# Side-chain swaps in an antibody Fv against an acyl carrier protein

The target was an acyl carrier protein from Actinomycetes: MIETTLQGQAQGTVDEAVVASVRAALAAVLKRDAATITGDTRLFDDLGLDSTSVLELLLELENEIGAEFDPDDLEQRHFETVTTLSEYVTEHVSR

The starting Fv, numbered sequentially along its heavy (H:) and light (L:) chains, was: VH: EVQLVQSGAEVKKPGESLKISCKGSGYDSDNIIFGWVRQMPGKGLEWMGMILDSSGTKRYSPSFQGQVTISADKSITTAYLQWSSLKASDTAMYYCARTIWEDFVLRLDPWGQGTLVTVSS VL: DIVMTQTPLSSPVTLGQPASISCRSSQSLVNSEGNNGVSWLQQRPGQPPRLLIYKASTRASGVPDRFSGSGAGTDFTLKISRVEAEDVGVYYCMQGISHPITFGGGTKVEIK

The two are predicted to dock like this:
């Protein structure tokens, strides 16, 4: 049922301001137009993010959000898509 | 060939300001995360912080937050370490190193040759 | 901060004999990918540190195979199978898992 699929995808605890910050950070690191980056965009497969750029992305994202993340909490699954990274950030943002 | 070349040794008096540099070569198109490490005479290594040269986003060790300023200039692939008012206890060798994150692990490679800072009356 | 404790502080060795350096961390250094976030650095007299080993057991480019790293979790070892004169210096372990990056106190390897 298409409604269940749409509702399931929207069910993540995602702050829209965080999504915008994630898109901006990705655009800056990868030198791309943020408008071309969607929630379903895959960071490695679609955008070509590599392991050497992940720290760069994290630092850019901390700059955008004004928070620091503990690298020990990060897992590969958090970097699958824009949505999964945004969900992680939304849940782990601290002042 | 990737290299980090640091500015020369400095002899200073307490209260003076200082800015030392670390220039990367072989990285012309890449962004670099520069790290700074202190080694006090006869002592071990202390990580001071790091900076992404493109955005200027930086992260300090809690022990050095507010004690030094880290900055960078992407156009010349150079990071800086800066004191507004030197103390005798700032006498040390200062290294820069490239920060690499691979498989969610940080390492420091390569290292600059070091800048000796001597602060004495 | 993760505390990295190295032993011994000094390791005088006879040329051609093995040396073994231990590093123990206050917390597990295994990340979610199963990698151990330990590096080993060599600092020869008057020289900057040089990366020898990263991710506990991976040798950096140009590092002789007499250097090997092992261990997991909280206990790590650097071994030099046959010490040569050029191996004199101070060896540091380093963790790259959690902010801030921290180093062990160093182990001096010297020829006796």
């Amino acid at each position: 049922m298409i409604e269940t699929t749409l509702q399931g995808q929207a069910q993540g605890t995602v702050d829209e301001a965080v999504v915008a910050s994630v898109r901006a950070a990705l655009a800056a690191v990868l030198k791309r137009d943020a408008a071309t980056i969607t929630g379903d965009t895959r960071l490695f497969d679609d955008l070509g993010l590599d392991s050497t750029s992940v720290l760069e992305l994290l630092l850019e994202l901390e700059n955008e959000i004004g928070a620091e993340f503990d690298p020990d909490d990060l897992e590969q699954r958090h970097f699958e898509t824009v949505t999964t990274l945004s969900e992680y950030v939304t849940e782990h943002v601290s002042r | 060939e990737v290299q980090l070349v640091q500015s020369g040794a400095e002899v200073k008096k307490p209260g003076e300001s200082l800015k030392i540099s670390c220039k990367g070569s072989g990285y012309d198109s890449d962004n670099i995360i520069f790290g700074w490490v202190r080694q006090m005479p006869g002592k071990g290594l202390e990580w001071m912080g790091m900076i992404l040269d493109s955005s200027g986003t930086k992260r300090y060790s809690p022990s050095f937050q507010g004690q030094v300023t880290i900055s960078a200039d992407k156009s010349i692939t150079t990071a800086y370490l800066q004191w507004s008012s030197l103390k005798a206890s700032d006498t040390a060798m200062y290294y820069c190193a490239r920060t690499i994150w691979e498989d969610f692990v940080l390492r420091l490679d390569p290292w600059g040759q070091g800048t000796l800072v001597t602060v004495s009356s | 901060d993760i505390v990295m404790t190295q032993t011994p502080l000094s390791s005088p060795v006879t040329l051609g004999q093995p040396a073994s350096i231990s590093c123990r961390s206050s917390q597990s250094l295994v990340n979610s990918e199963g990698n151990n976030g330990v590096s080993w650095l060599q600092q020869r007299p008057g020289q900057p540190p040089r990366l020898l080993i990263y991710k506990a057991s991976t040798r950096a480019s140009g590092v002789p195979d007499r250097f090997s790293g092992s261990g997991a979790g909280t206990d790590f070892t650097l071994k030099i199978s046959r010490v040569e004169a050029e191996d004199v210096g101070v060896y540091y372990c380093m963790q790259g898992i959690s902010h801030p990056i921290t180093f062990g106190g160093g182990t001096k390897v010297e020829i006796k």

All structures and binding outcomes here were predicted by computation, and none was measured experimentally.

## CDR-L1, CDR-L3 and CDR-H2

The first variant, L:Ser32Gly/L:Ile97Tyr, increased predicted affinity and became the parent sequence. L:Ser32 had rested against target Glu75 (target residues carry no prefix), whereas glycine formed a backbone-to-backbone hydrogen bond with Pro71. L:Ile97 had only grazed this target loop, but tyrosine packed against Pro71 and hydrogen-bonded to Asp72. The pose shifted, and H:Ser54 and H:Ser55 replaced H:Asn31 as hydrogen-bond partners of Glu56. Glycine may have allowed a closer approach while tyrosine added reach, though their contributions were not separated.

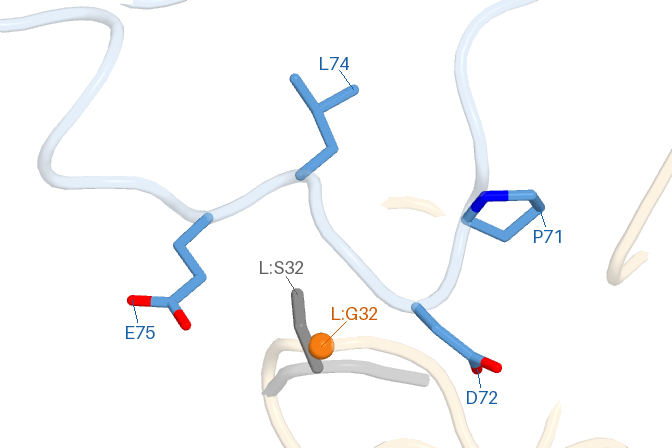
L:Ser32Gly near Pro71, Asp72, Leu74 and Glu75, with the old binder overlaid on the new pose, the old side chain gray, the new residue orange and the target blue. Each close-up shows one of several predicted models, with close polar atoms joined by dashes; the discussion ignores those that don't recur across predictions.

H:Thr57Ile/L:Tyr97Ile reduced predicted binding and was dropped. Isoleucine at H:57 lay against Leu59 and Glu60 but lacked the hydroxyl that had bonded to Glu60. At L:97, it gave up both the Pro71 packing and the Asp72 hydrogen bond. Either swap could have been responsible.

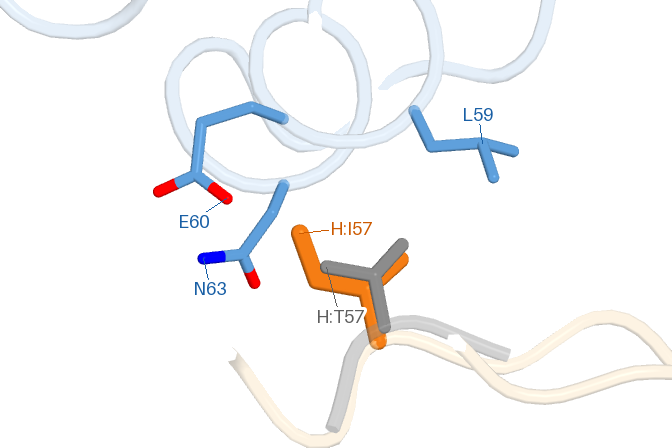
H:Thr57Ile near Leu59, Glu60 and Asn63, with the old binder overlaid on the new pose.

## CDR-H3 and CDR-L1

With H:Phe104Trp alone, predicted affinity fell sharply, so phenylalanine stayed. It had nestled among Leu74, Glu75, Gln76 and Phe79, and tryptophan exchanged the Leu74 contact for Val54. The binder also moved, breaking the bonds from H:Ser54 and H:Ser55 to Glu56. The larger ring probably could not fit without disturbing the rest of the interface.

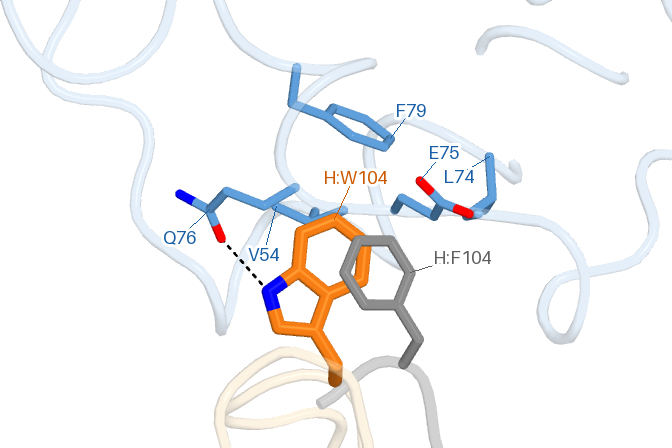
H:Phe104Trp among Val54, Leu74, Glu75, Gln76 and Phe79.

L:Val30Ile/L:Gly32Ala left predicted binding essentially unchanged, and the parent sequence was retained. Both residues at L:30 merely brushed Asp72. Alanine at L:32 preserved the backbone bond to Pro71 and added contact with Asp72, Asp73 and Glu75. A methyl group thus seemed tolerated, without evident benefit.

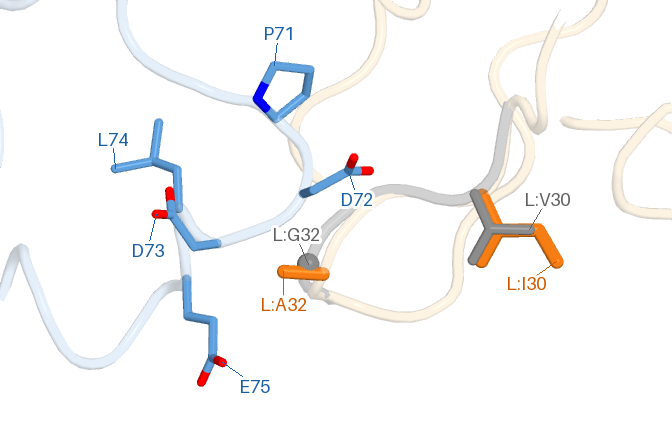
L:Val30Ile/L:Gly32Ala beside the target loop from Pro71 to Glu75.

H:Leu106Met/L:Gly32Pro was predicted to bind more weakly and was set aside. Methionine reached Leu55, which leucine had scarcely touched. Proline covered the same loop residues as alanine had, but it has no amide hydrogen to donate, and the backbone bond to Pro71 disappeared. That loss was a plausible cause, although the methionine could not be excluded.

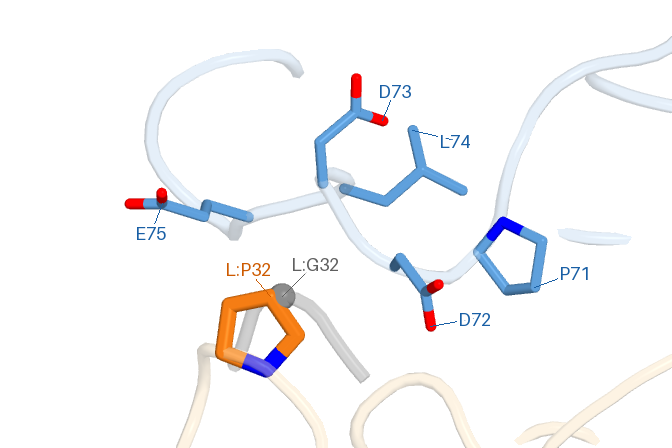
L:Gly32Pro beside the target loop from Pro71 to Glu75.

Predicted binding was greatly reduced for H:Trp101Pro/H:Phe104Tyr, and neither swap was kept. In the parent sequence, H:Trp101 had covered the hydrophobic helix residues Val54, Leu55 and Leu58, while H:Phe104 lay by Leu74 and Phe79. The variant could not be placed reliably on the target, so no new contacts could explain the result. Proline might have distorted CDR-H3, or the added hydroxyl might have fitted poorly.

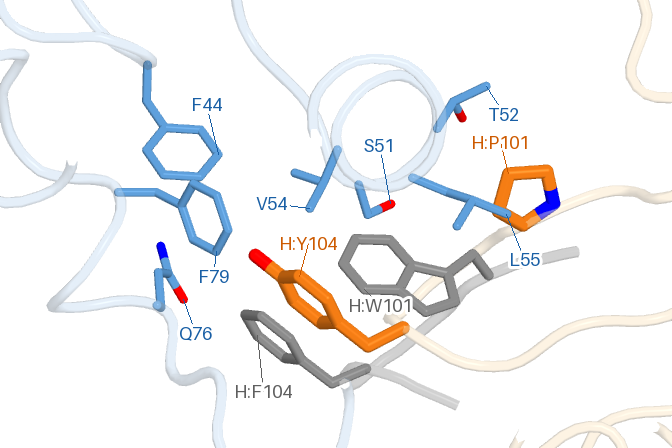
H:Trp101Pro/H:Phe104Tyr with target residues including Val54, Leu55, Gln76 and Phe79.

## CDR-L3

L:Pro100Arg improved predicted binding and was carried forward. Proline had made no lasting contact with the target, whereas arginine lay against Glu68 and formed a salt bridge with it. Nearby, L:His99 gained contact with Leu55, and the L:Tyr97 hydrogen bond moved to the backbone of Asp72. The gain belonged to this one swap, and likely reflected a new partner for the acidic Glu68, perhaps helped by a less constrained backbone.

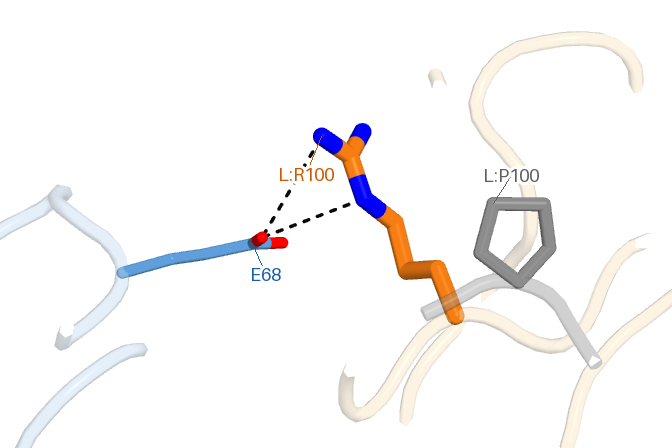
L:Pro100Arg beside Glu68.

## CDR-H2, CDR-H3 and CDR-L1

H:Phe104Leu/L:Val30Thr/L:Gly32Ser lowered predicted affinity relative to the new parent sequence and was discarded. Leucine still met Leu74, Glu75 and Gln76 but no longer reached Phe79. Serine at L:32 traded backbone bonds with Pro71 and Asp72 for contact with Glu75, and L:Thr30 found no stable partner. Both the lost aromatic contact and the lost backbone bonds may have mattered.

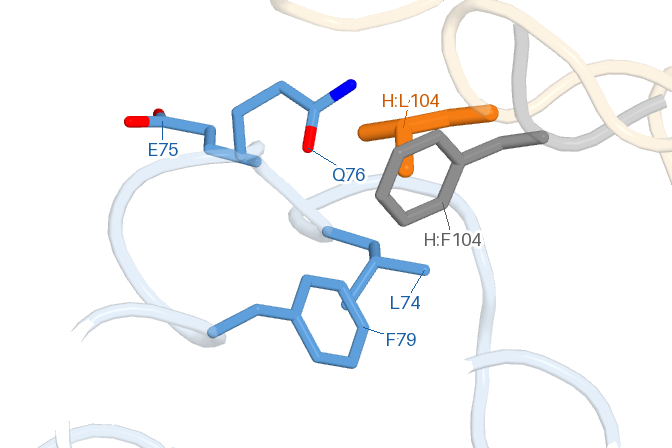
H:Phe104Leu among Leu74, Glu75, Gln76 and Phe79.

The pair H:Thr57Ile/H:Trp101Gln was expected to reduce affinity and was not adopted. Isoleucine added contact with Glu56 but again forfeited the Glu60 hydrogen bond. Glutamine bonded to the Ser51 backbone and still touched Leu55, yet lost tryptophan's contact with Leu58. A polar bond may have been poor compensation for leaving that leucine.

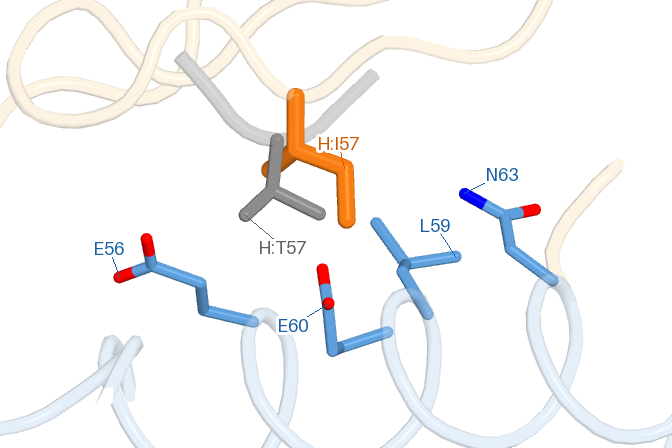
H:Thr57Ile near Glu56, Leu59, Glu60 and Asn63.

For H:Arg59Phe/L:Asn31His, predicted affinity decreased, and the parent sequence stood. Arginine had formed salt bridges with Glu62 and Glu68 and a hydrogen bond with Asn63, none of which phenylalanine could supply. Histidine at L:31 engaged Leu74 instead of Pro71, and neighbouring L:Gly32 lost its backbone bonds to Pro71 and Asp72 while gaining one to Asp73. With both regions altered, the cause remained ambiguous.

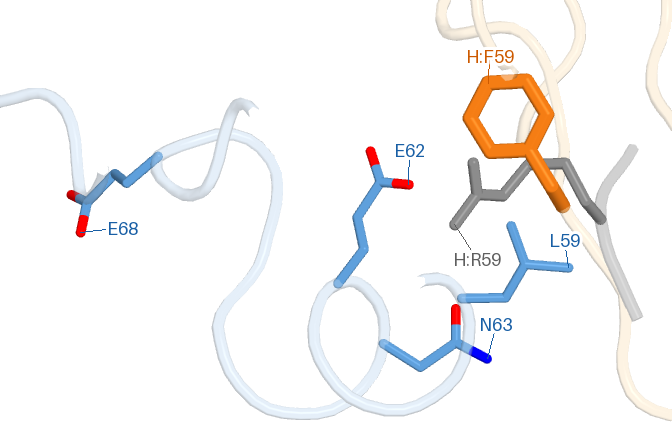
H:Arg59Phe near Leu59, Glu62, Asn63 and Glu68.

H:Arg59Tyr/H:Phe104Thr/L:Glu33Tyr was predicted to bind far more weakly and was rejected. Tyrosine at H:59 lost the salt bridges, and the small threonine at H:104 held none of phenylalanine's contacts. Replacing L:Glu33 removed a negative charge close to Glu75, but also a hydrogen bond to the Gln76 backbone. Any relief of repulsion was apparently outweighed by the combined losses.

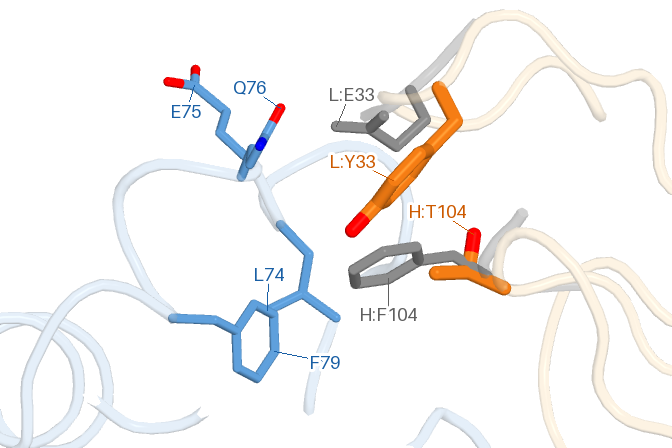
H:Phe104Thr/L:Glu33Tyr near Leu74, Glu75, Gln76 and Phe79.

Predicted binding declined with H:Trp101Tyr/L:Asn31Gly, so the parent sequence was kept. Tyrosine retained Leu55 and Leu58 and touched Val54 in place of Ser51. Glycine at L:31 lost most of asparagine's contact with Pro71. This was the more obvious loss, but neither swap was tested alone.

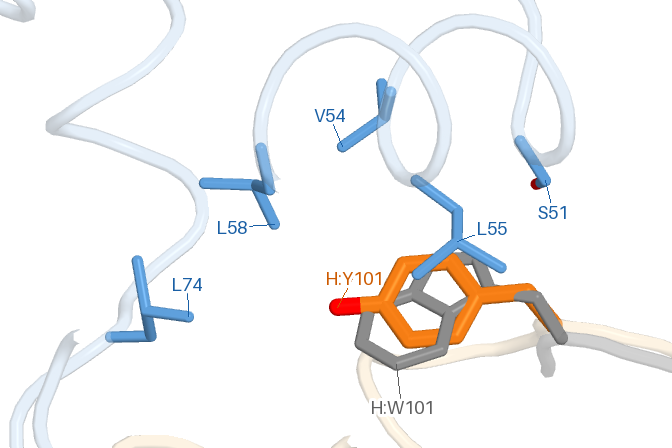
H:Trp101Tyr near Ser51, Val54, Leu55, Leu58 and Leu74.

H:Ser55Arg/H:Trp101Met decreased predicted affinity and went no further. Arginine replaced serine's hydrogen bond to Glu56 with a salt bridge to Glu60 and contact with Ala28. Methionine lay on Val54 and Leu55 but, like glutamine, missed Leu58. A flexible chain may have covered this helix less well than a ring.

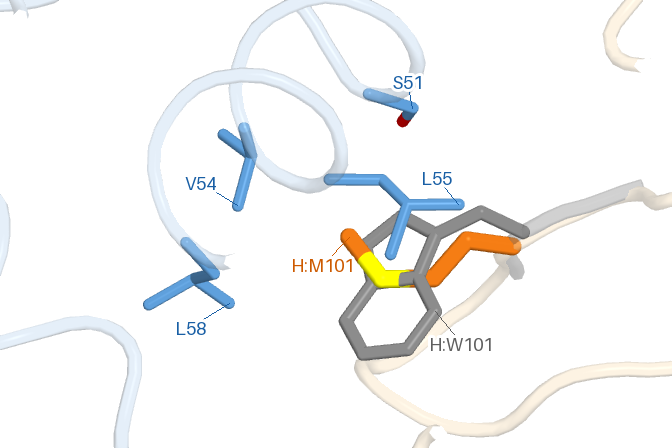
H:Trp101Met near Ser51, Val54, Leu55 and Leu58.

## CDR-H3 and CDR-L3

H:Trp101Tyr/L:His99Arg/L:Arg100Thr was predicted to bind more tightly and became the parent sequence. L:His99 had contacted Leu55, Leu58 and Leu59 and hydrogen-bonded to Glu62. Arginine kept the leucine contacts, made a salt bridge with Glu62 and bonded to the Phe69 backbone, while its own backbone bonded to Glu68. Its aliphatic stem and charged tip seemed well matched to a hydrophobic patch with an acidic rim.

L:Thr100 held Glu68 by a hydrogen bond in place of the salt bridge. H:Tyr101 still covered Leu55 and Leu58, and H:Met50 and H:Leu106 both closed onto Leu55. The contacts pointed to L:Arg99, but the improvement belonged to the swaps together.

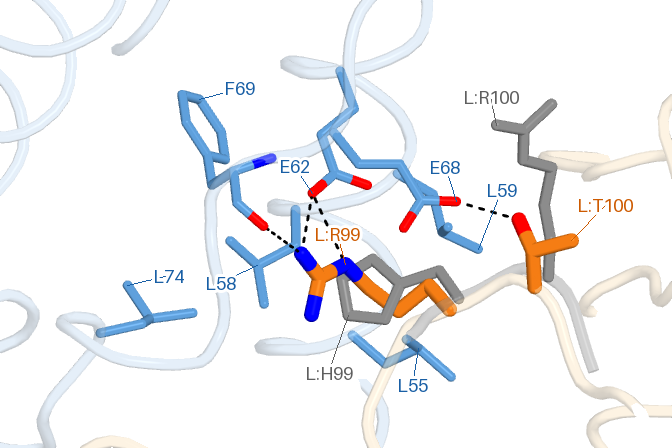
L:His99Arg/L:Arg100Thr with target residues including Leu55, Leu58, Leu59, Glu62, Glu68 and Phe69.

## CDR-H1

H:Asn31His made no appreciable difference to predicted affinity, and asparagine remained. It had only skimmed Thr52, and histidine made no persistent contact, suggesting that this position contributed little in the current pose.

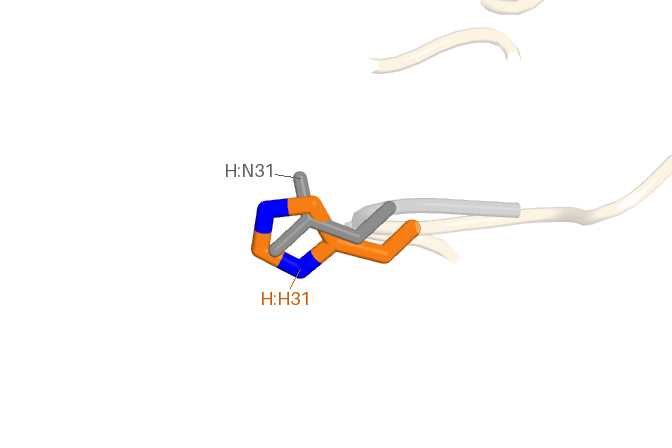
H:Asn31His, with no target residue near enough to draw.

## The Leu55 helix and the Pro71 loop

H:Tyr101Ala/L:Glu33Asp caused a large drop in predicted affinity and was not retained. Alanine touched Leu55 but could not reach Leu58. Aspartate kept the Gln76 backbone bond and remained close to the like-charged Glu75. Elsewhere, H:Met50 left Leu55 and L:Gly32 lost its bond to Asp72. Removing the ring was a likely cause, though the shorter acid may also have displaced CDR-L1.

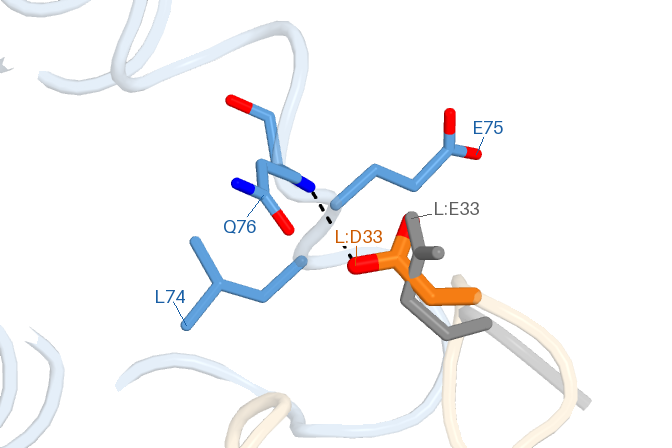
L:Glu33Asp beside Leu74, Glu75 and Gln76.

The single swap L:Arg99Tyr weakened predicted binding, leaving arginine in place. Tyrosine lay against the same leucines and Glu62, but the salt bridge and the bonds to Glu68 and Phe69 vanished. H:Met50 and H:Leu106 also withdrew from Leu55. Arginine's advantage therefore appeared to depend on its polar interactions.

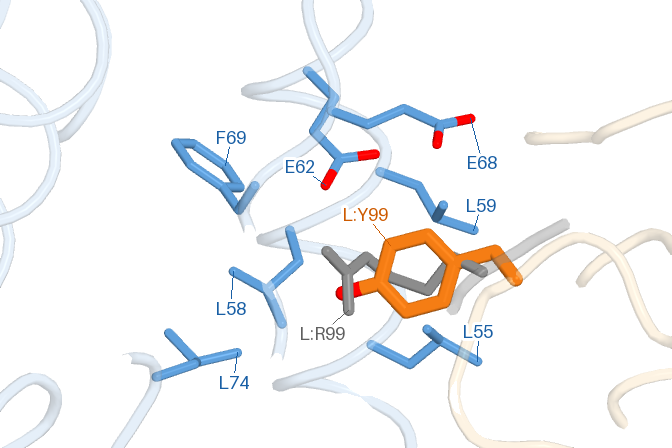
L:Arg99Tyr with target residues including Leu55, Leu58, Leu59, Glu62, Glu68 and Phe69.

H:Met50Trp/L:Asn31Leu/L:Tyr97Trp was expected to reduce affinity substantially and was discarded. Tryptophan at H:50 met Leu55 and Leu59, as methionine had. L:Leu31 hardly reached Pro71, and L:Trp97 stayed on Pro71 but lost the bond to the Asp72 backbone. The hydrogen bonds from H:Thr57 to Glu60 and L:Gly32 to Pro71 also broke, suggesting that the added bulk disturbed the fit.

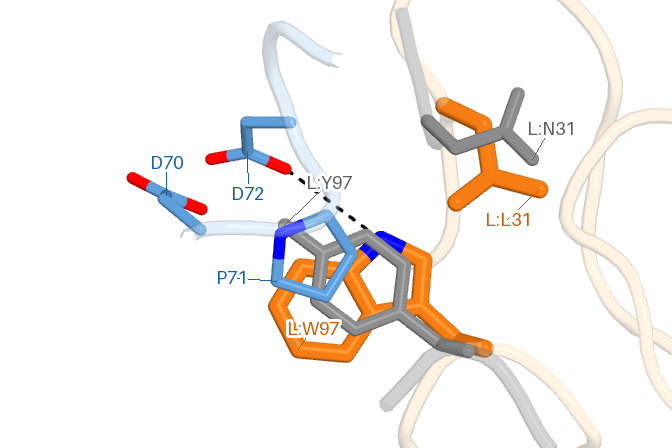
L:Asn31Leu/L:Tyr97Trp beside Asp70, Pro71 and Asp72.

## The whole interface

The best design carried H:Trp101Tyr/L:Ser32Gly/L:Ile97Tyr/L:His99Arg/L:Pro100Thr relative to the start. It was predicted to bind far more tightly, with a confidently modelled interface.

Its sequence was: VH: EVQLVQSGAEVKKPGESLKISCKGSGYDSDNIIFGWVRQMPGKGLEWMGMILDSSGTKRYSPSFQGQVTISADKSITTAYLQWSSLKASDTAMYYCARTIYEDFVLRLDPWGQGTLVTVSS VL: DIVMTQTPLSSPVTLGQPASISCRSSQSLVNGEGNNGVSWLQQRPGQPPRLLIYKASTRASGVPDRFSGSGAGTDFTLKISRVEAEDVGVYYCMQGYSRTITFGGGTKVEIK

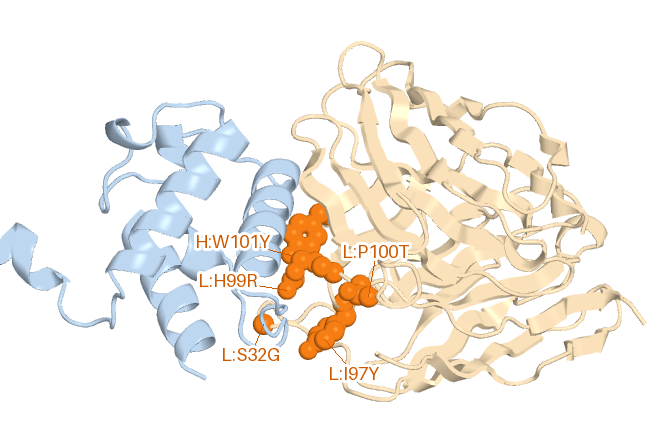
The final complex, with the target pale blue, the binder pale orange and side chains that differ from the start as orange spheres.

On the target's hydrophobic helix face of Leu55, Leu58 and Leu59, the predictions favored an aromatic residue at H:101, supported by H:Met50 and H:Leu106. Around its acidic rim, they favored arginines at L:99 and H:59 for Glu62 and Glu68, a polar partner for Glu68 at L:100, and hydroxyls at H:55 and H:57 for Glu56 and Glu60.

From Pro71 to Phe79, they favored glycine or alanine at L:32 for backbone hydrogen bonding, tyrosine at L:97 and phenylalanine at H:104, with L:Asn31 and L:Glu33 retained.

The clearest swaps to avoid, each tested alone, were tryptophan at H:104 and tyrosine at L:99. Combined variants also argued, less directly, against non-aromatic residues at H:101, smaller ones at H:104, uncharged rings at H:59, isoleucine at H:57, and proline or serine at L:32.